User: How can a binder cover exposed leucines and a phenylalanine while also satisfying the aspartates and serines beside them? That is the problem at this site on a Streptomyces STAS domain-containing protein.

Target: MENPTNAGTDQVLETNEPRFCVVPRTDRGISILRLSGDLDLTTVPLLMEAVNAAVHAEGRQRIVFDCTGLAFCDSSGLNFFLQLHKDADRTDGFVLAHVGTSFQGLLDLTGADQALTVTPDVDAALARLGPETI

Starting minibinder: SLKRIRALFERVKKVAEDSGSPKAWKELQQNIEIVEKLFEKIEKEEDEEEVKELAEFLERFIISLFKKILAEAQ

Predicted starting complex, target first:
């Protein structure tokens, strides 16, 4: 009976700065996933898990990926977003907010900016996903 | 420096080629064009801060590729 729920252990590990972290919240019925750290082959599963948690039984959820803390994204991370875009049944649309210069450069060089929607900040992303954006 | 990052990429290519692993080779092939385009972008960039940022990104990109290739070659 020791598989705890959870703990949020109060212990500090030597590496209390994880390589990648997703902090979820909801605003106006839209899931906002704040990304921090490095998105690569070893950390993509954490992002996938967070997206799955945000998507409910109806399979329709609008998502903002807040990239303010996203320090690095390689081809594995980019492919995650492209596959999510291709899988039209998984979300009700998503937007990348506050993309840094290097990740924007990767999007431009690969042509992914033609498929993925980028906004300068979370408020703009919420406006883009909301109904009746004027 | 850019020469050091280029030498790292040449080593990554050699490891993938010498591994005999089709999966490692495929991983390299899927990324060669991106890496070369990033080198070209850096070589043409005149803003020193942008050069530094792109070079740091490229090095991390190549290191991430190298880790994948090493895992696939082993």
């Amino acid at each position: 009976m020791e598989n705890p729920t959870n703990a949020g252990t109060d212990q500090v590990l030597e590496t209390n700065e994880p390589r990648f972290c997703v902090v979820p919240r909801t605003d106006r019925g839209i899931s906002i996933l704040r990304l921090s750290g490095d998105l690569d082959l070893t950390t993509v599963p954490l992002l996938m898990e967070a997206v799955n948690a945000a998507v409910h039984a109806e399979g329709r959820q609008r998502i903002v990926f807040d990239c303010t803390g996203l320090a690095f994204c390689d081809s594995s991370g980019l492919n995650f977003f492209l596959q999510l875009h291709k899988d039209a049944d998984r979300t009700d649309g998503f937007v990348l907010a506050h993309v840094g210069t290097s990740f924007q450069g990767l999007l431009d060089l690969t042509g992914a900016d033609q498929a993925l929607t980028v906004t300068p900040d979370v408020d703009a992303a919420l406006a883009r996903l909301g109904p009746e954006t004027i | 420096s850019l020469k050091r990052i280029r030498a790292l990429f040449e080593r990554v290519k050699k490891v993938a080629e010498d591994s005999g692993s089709p999966k490692a080779w495929k991983e390299l092939q899927q990324n060669i064009e991106i890496v070369e385009k990033l080198f070209e972008k850096i070589e043409k960039e005149e803003d020193e801060e942008e050069v530094k940022e792109l070079a740091e990104f490229l090095e991390r990109f190549i290191i991430s590729l190298f880790k994948k290739i090493l895992a696939e070659a082993q």

Expert: All structures and binding effects here are computed, not measured. The 74-residue binder uses its second and third helices. Its Ile34, Leu38, Phe57 and Phe61 cover the target's Phe72, Leu106, Leu109 and Thr110. Its Asn31, Arg60, Ser64 and Lys68 supply polar partners for the target's Asp38, Asp74, Ser75 and Ser76.

User: What does I34T/F57Y do in the first round?

Expert: Predicted affinity falls. Originally, binder Ile34 rests against target Thr110, and binder Phe57 against target Phe72, Ser102 and Leu106. The variant cannot be placed reliably. Added hydroxyls may suit this largely nonpolar surface poorly, but neither substitution can be blamed alone.

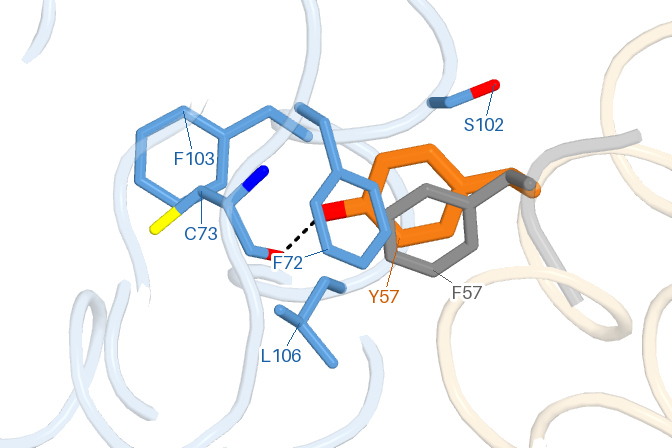
F57Y near target Phe72, Ser102 and Leu106, with the old side chain gray, the new one orange and target residues blue. Each close-up shows one of several predicted models, with close polar atoms joined by dashes; the description keeps to bonds found in a majority of the models.

User: And R60F?

Expert: It is predicted to bind far more weakly. Arg60, on binder helix 3, forms a salt bridge with target Asp38 and leans on Phe72. Phenylalanine cannot replace that charge, a likely cause, though the new arrangement is uncertain.

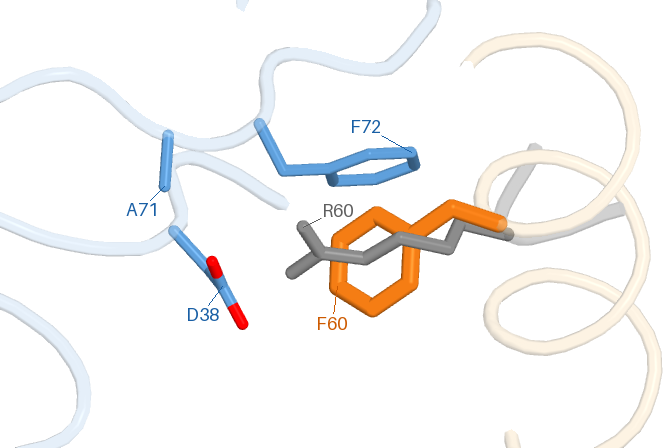
R60F beside target Asp38, Ala71 and Phe72.

User: What about F57L?

Expert: The modelled interface deteriorates, and no dependable placement emerges. Leucine remains hydrophobic but probably fills the space between target Phe72 and Leu106 less well than a ring.

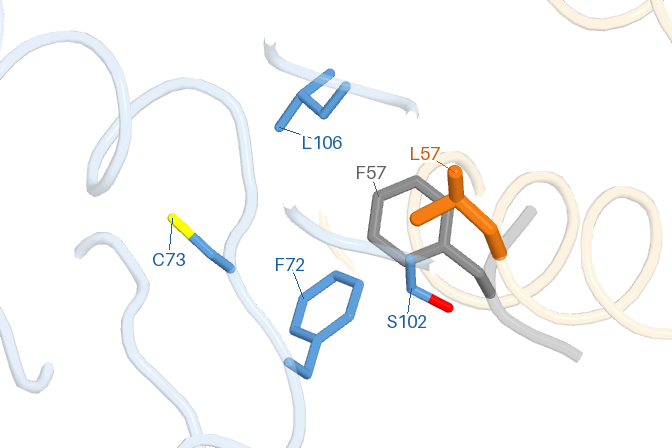
F57L with target Phe72, Ser102 and Leu106.

User: How does I34N fare?

Expert: Predicted affinity falls sharply. A polar amide replaces the branched hydrocarbon that binder helix 2 sets against target Thr110. Lost nonpolar packing is plausible, although the variant's contacts are unresolved.

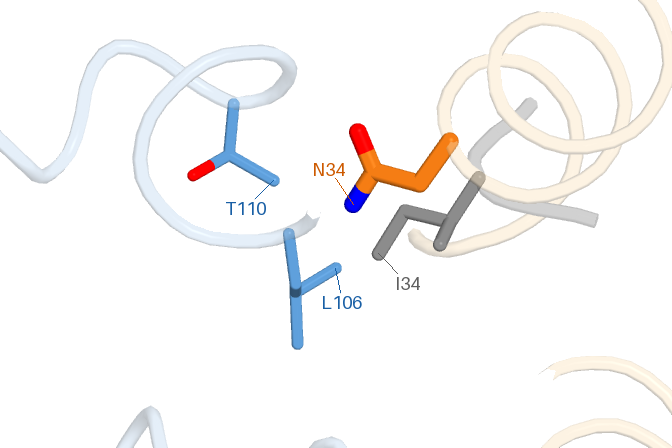
I34N near target Leu106 and Thr110.

User: What happens with S64N?

Expert: It is inferior by the score. Ser64, on binder helix 3, fits against target Phe72 and Asp74, hydrogen-bonding to the latter. Asparagine may be too bulky there, but no trustworthy geometry confirms this.

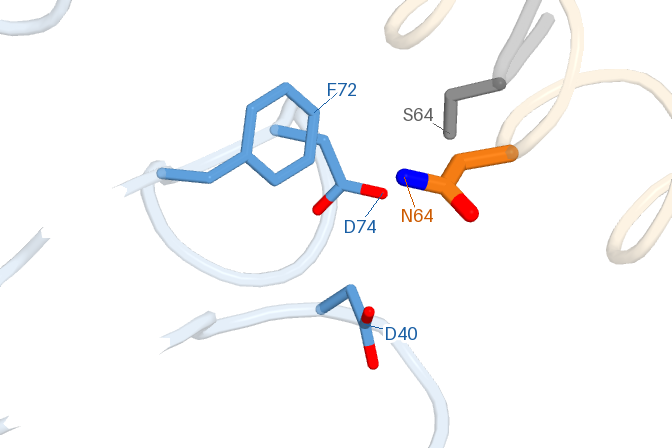
S64N among target Asp40, Phe72 and Asp74.

User: And N31D?

Expert: Predicted affinity rises, making this the best design so far. On binder helix 2, aspartate keeps asparagine's hydrogen bond to target Ser75, and a charged acceptor may strengthen it. Elsewhere, binder Ile34 gains contact with target Leu106, while binder Lys68 loses its hydrogen bond to target Ser76.

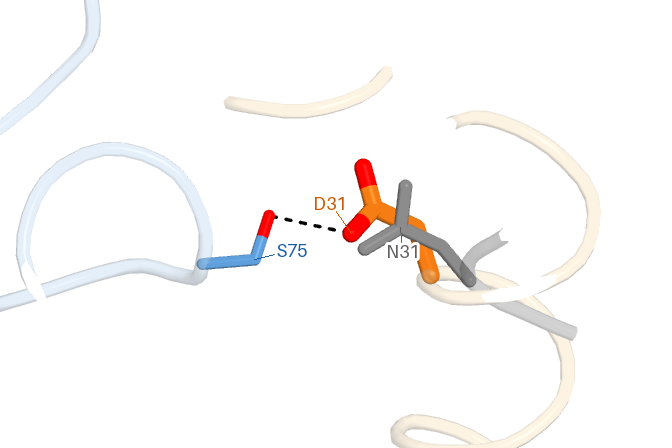
N31D next to target Ser75.

User: With Asp31 carried forward, what does F57I do?

Expert: The modelled interface deteriorates greatly. Isoleucine retains target Ser102 but loses Phe72 and Leu106, suggesting that the ring's reach matters. Gains elsewhere do not compensate: binder Phe61 meets target Leu106, and binder Gln30 and Lys68 hydrogen-bond to target Asn79 and Ser76, respectively.

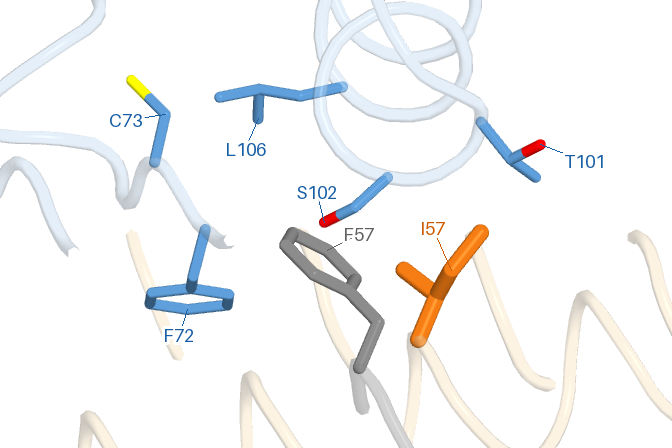
F57I with target Phe72, Ser102 and Leu106.

User: What about E46T?

Expert: Predicted affinity is essentially unchanged, and the substitution is not kept. Neither side chain at this binder loop position steadily engages the target.

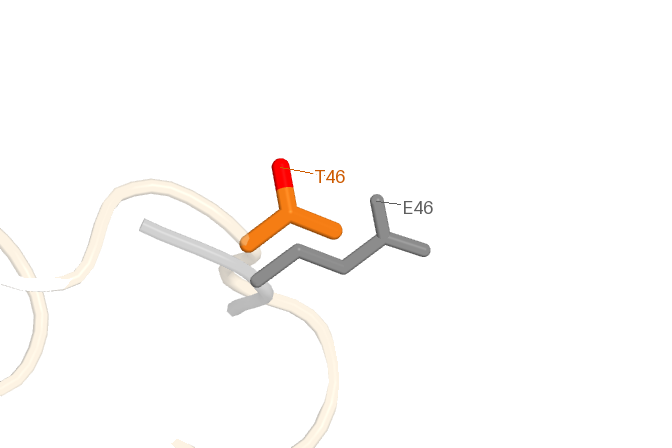
E46T, with no target residue close enough to draw.

User: How does R60N/F61Y fare?

Expert: The pair is predicted to bind more weakly. Binder Asn60 still touches target Phe72, but the Asp38 salt bridge disappears. Binder Tyr61 keeps contact with target Asp74, adds Phe72 and hydrogen-bonds to the Ser75 backbone. Binder Gln30 and Lys68 again gain bonds to target Asn79 and Ser76. The lost charge pair may outweigh all this, though the substitutions are not separated.

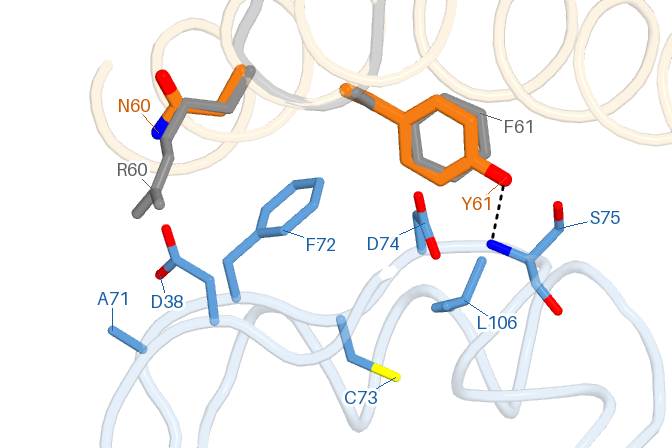
R60N/F61Y near target Asp38, Phe72, Asp74 and Ser75.

User: And K37Y?

Expert: Predicted affinity falls steeply. Lys37, on binder helix 2, lies against target Leu109 and hydrogen-bonds to its backbone. A rigid ring presumably cannot copy that flexible reach, but where the variant sits is unclear.

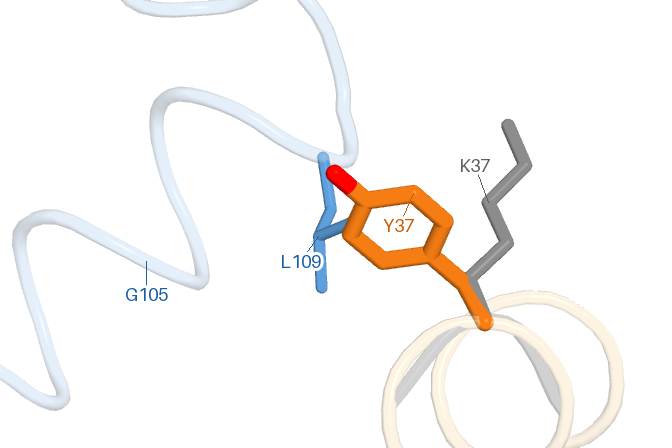
K37Y laid onto the earlier design's pose, near target Gly105 and Leu109.

User: What does R60I do?

Expert: It is far inferior by the score, with no reliable docking arrangement. Isoleucine might touch target Phe72 as arginine does, but cannot pair with Asp38. Like phenylalanine and asparagine, it removes a positive charge that appears important.

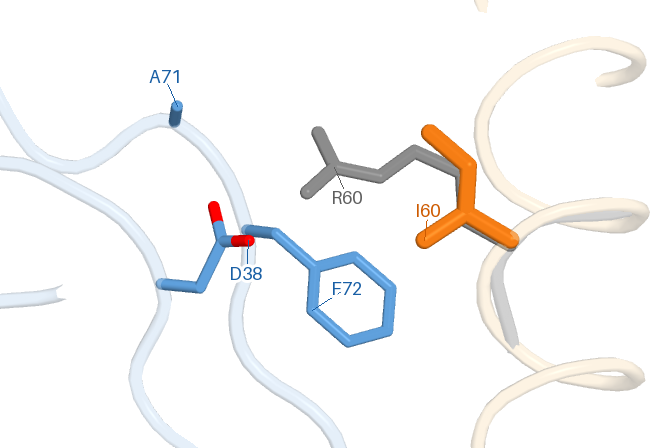
R60I laid onto the earlier design's pose, beside target Asp38 and Phe72.

User: What about I34N/F57H?

Expert: This variant is predicted to bind much more weakly. Together, the original residues cover target Phe72, Ser102, Leu106 and Thr110, and their replacements' contacts are uncertain. Both add polarity, probably unwelcome here, but histidine's own effect is not isolated.

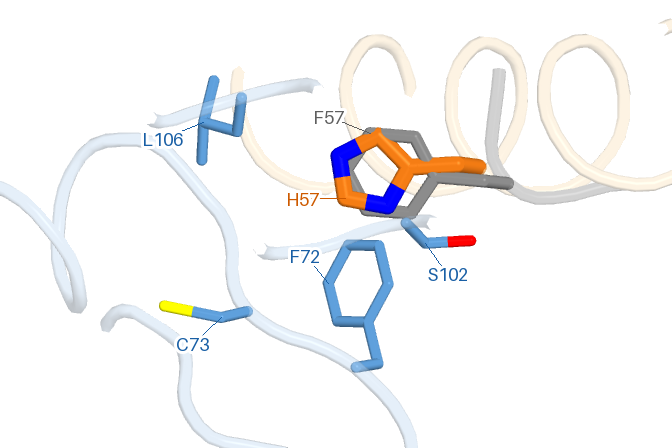
F57H with target Phe72, Ser102 and Leu106.

User: And R11E/E59R?

Expert: Predicted affinity rises, and both join the best design so far. These positions, on binder helices 1 and 3, make no lasting target contact before or after. Binder Lys68 regains its hydrogen bond to target Ser76, but the contacts do not reveal why, or which substitution helps.

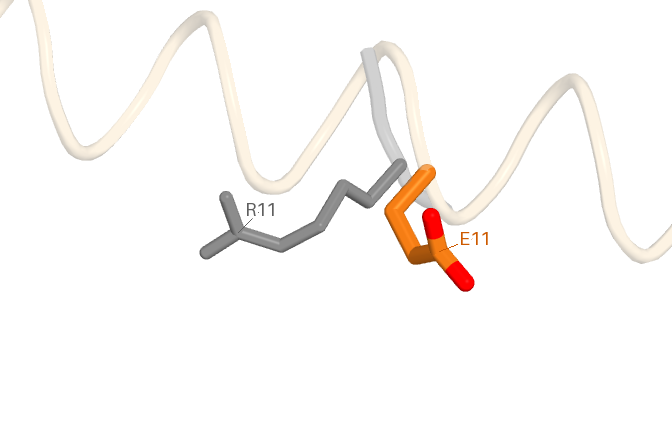
R11E, with no target residue near enough to show.

User: How does F57L fare on this background?

Expert: The modelled interface deteriorates markedly. Leucine touches target Phe72 and Ser102 but misses Leu106, and binder Phe61 loses target Ser75. Binder Gln30 bonds to target Asn79, while binder Asp31 bonds to the target's Ser75 backbone but approaches the like-charged Asp74. Poorer packing and repulsion may both contribute.

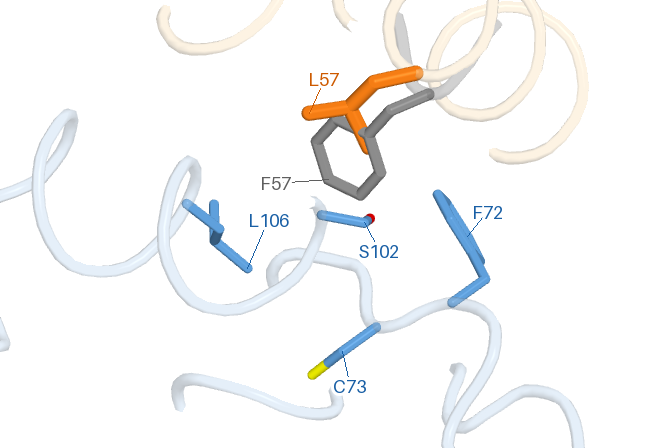
F57L beside target Phe72, Ser102 and Leu106.

User: What happens with E53F?

Expert: Predicted affinity falls a long way. Glu53, on binder helix 3, only grazes target Thr101 and Ser102, whereas phenylalanine settles against both. The added contact does not explain the result; perhaps this hydroxyl-bearing edge prefers a polar neighbor.

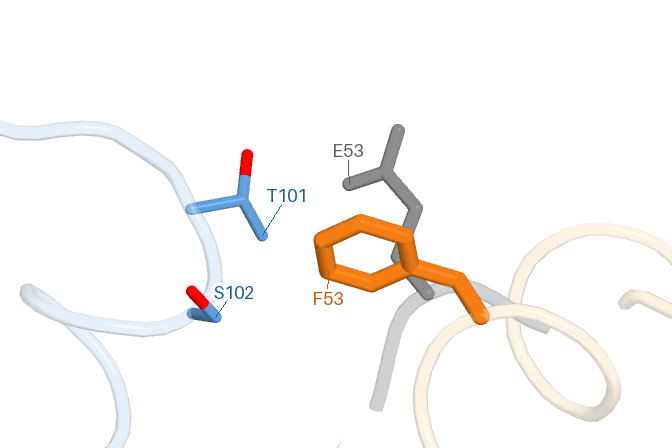
E53F near target Thr101 and Ser102.

User: And A71I in the binder?

Expert: It is superior by the score and becomes the best design so far. Neither alanine nor isoleucine at this helix 3 position consistently touches the target, so direct contacts leave the gain unexplained.

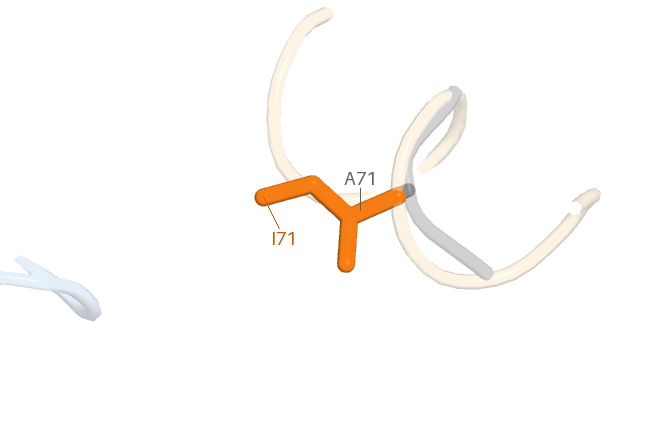
A71I, with no target residue within drawing range.

User: What about K52A?

Expert: Predicted affinity holds about level, so lysine stays. This position on binder helix 3 has no persistent target partner with either side chain.

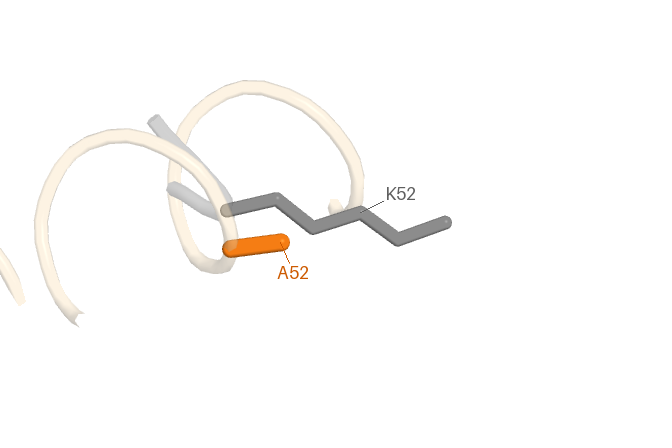
K52A, with no target residue close enough to appear.

User: Which design is best overall?

Expert: The one carrying R11E/N31D/E59R/A71I is predicted to bind far more tightly than the start, with a confidently modelled interface.

Its sequence: SLKRIRALFEEVKKVAEDSGSPKAWKELQQDIEIVEKLFEKIEKEEDEEEVKELAEFLRRFIISLFKKILIEAQ

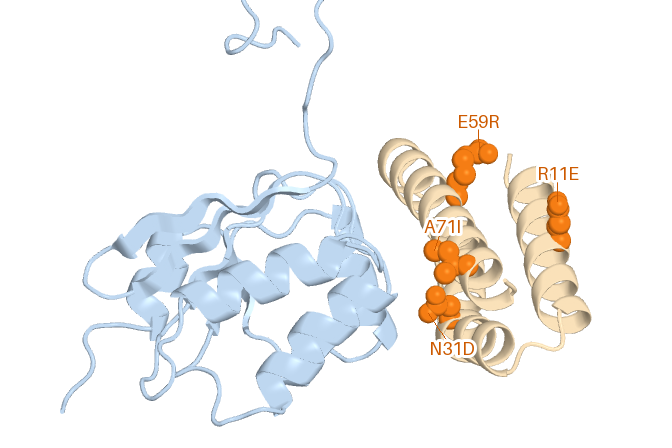
The final complex, with the target pale blue, the binder pale orange and side chains that differ from the start as orange spheres.

User: What does this target want from a binder?

Expert: The predictions favor a hydrophobic center: binder Phe57 spanning target Phe72, Ser102 and Leu106, binder Ile34 against target Leu106 and Thr110, and binder Lys37 and Leu38 along target Leu109. Binder Phe61 lies over target Asp74 and Ser75.

Around that center, they favor matched polar partners: a positive Arg60 for target Asp38, a small, hydrogen-bonding Ser64 for target Asp74, and an acceptor, Asp31, for target Ser75. Binder Lys68 engages target Leu41, Asp74, Ser75 and Ser76, although, like Leu38, it is never varied.

In the binder, they disfavor replacing the ring at 57 with an aliphatic chain, making 34 polar, removing the charge at 60, enlarging 64 to asparagine, or putting aromatics at 37 or 53. Substitutions outside the interface can raise predicted affinity, while extra contacts alone do not ensure it.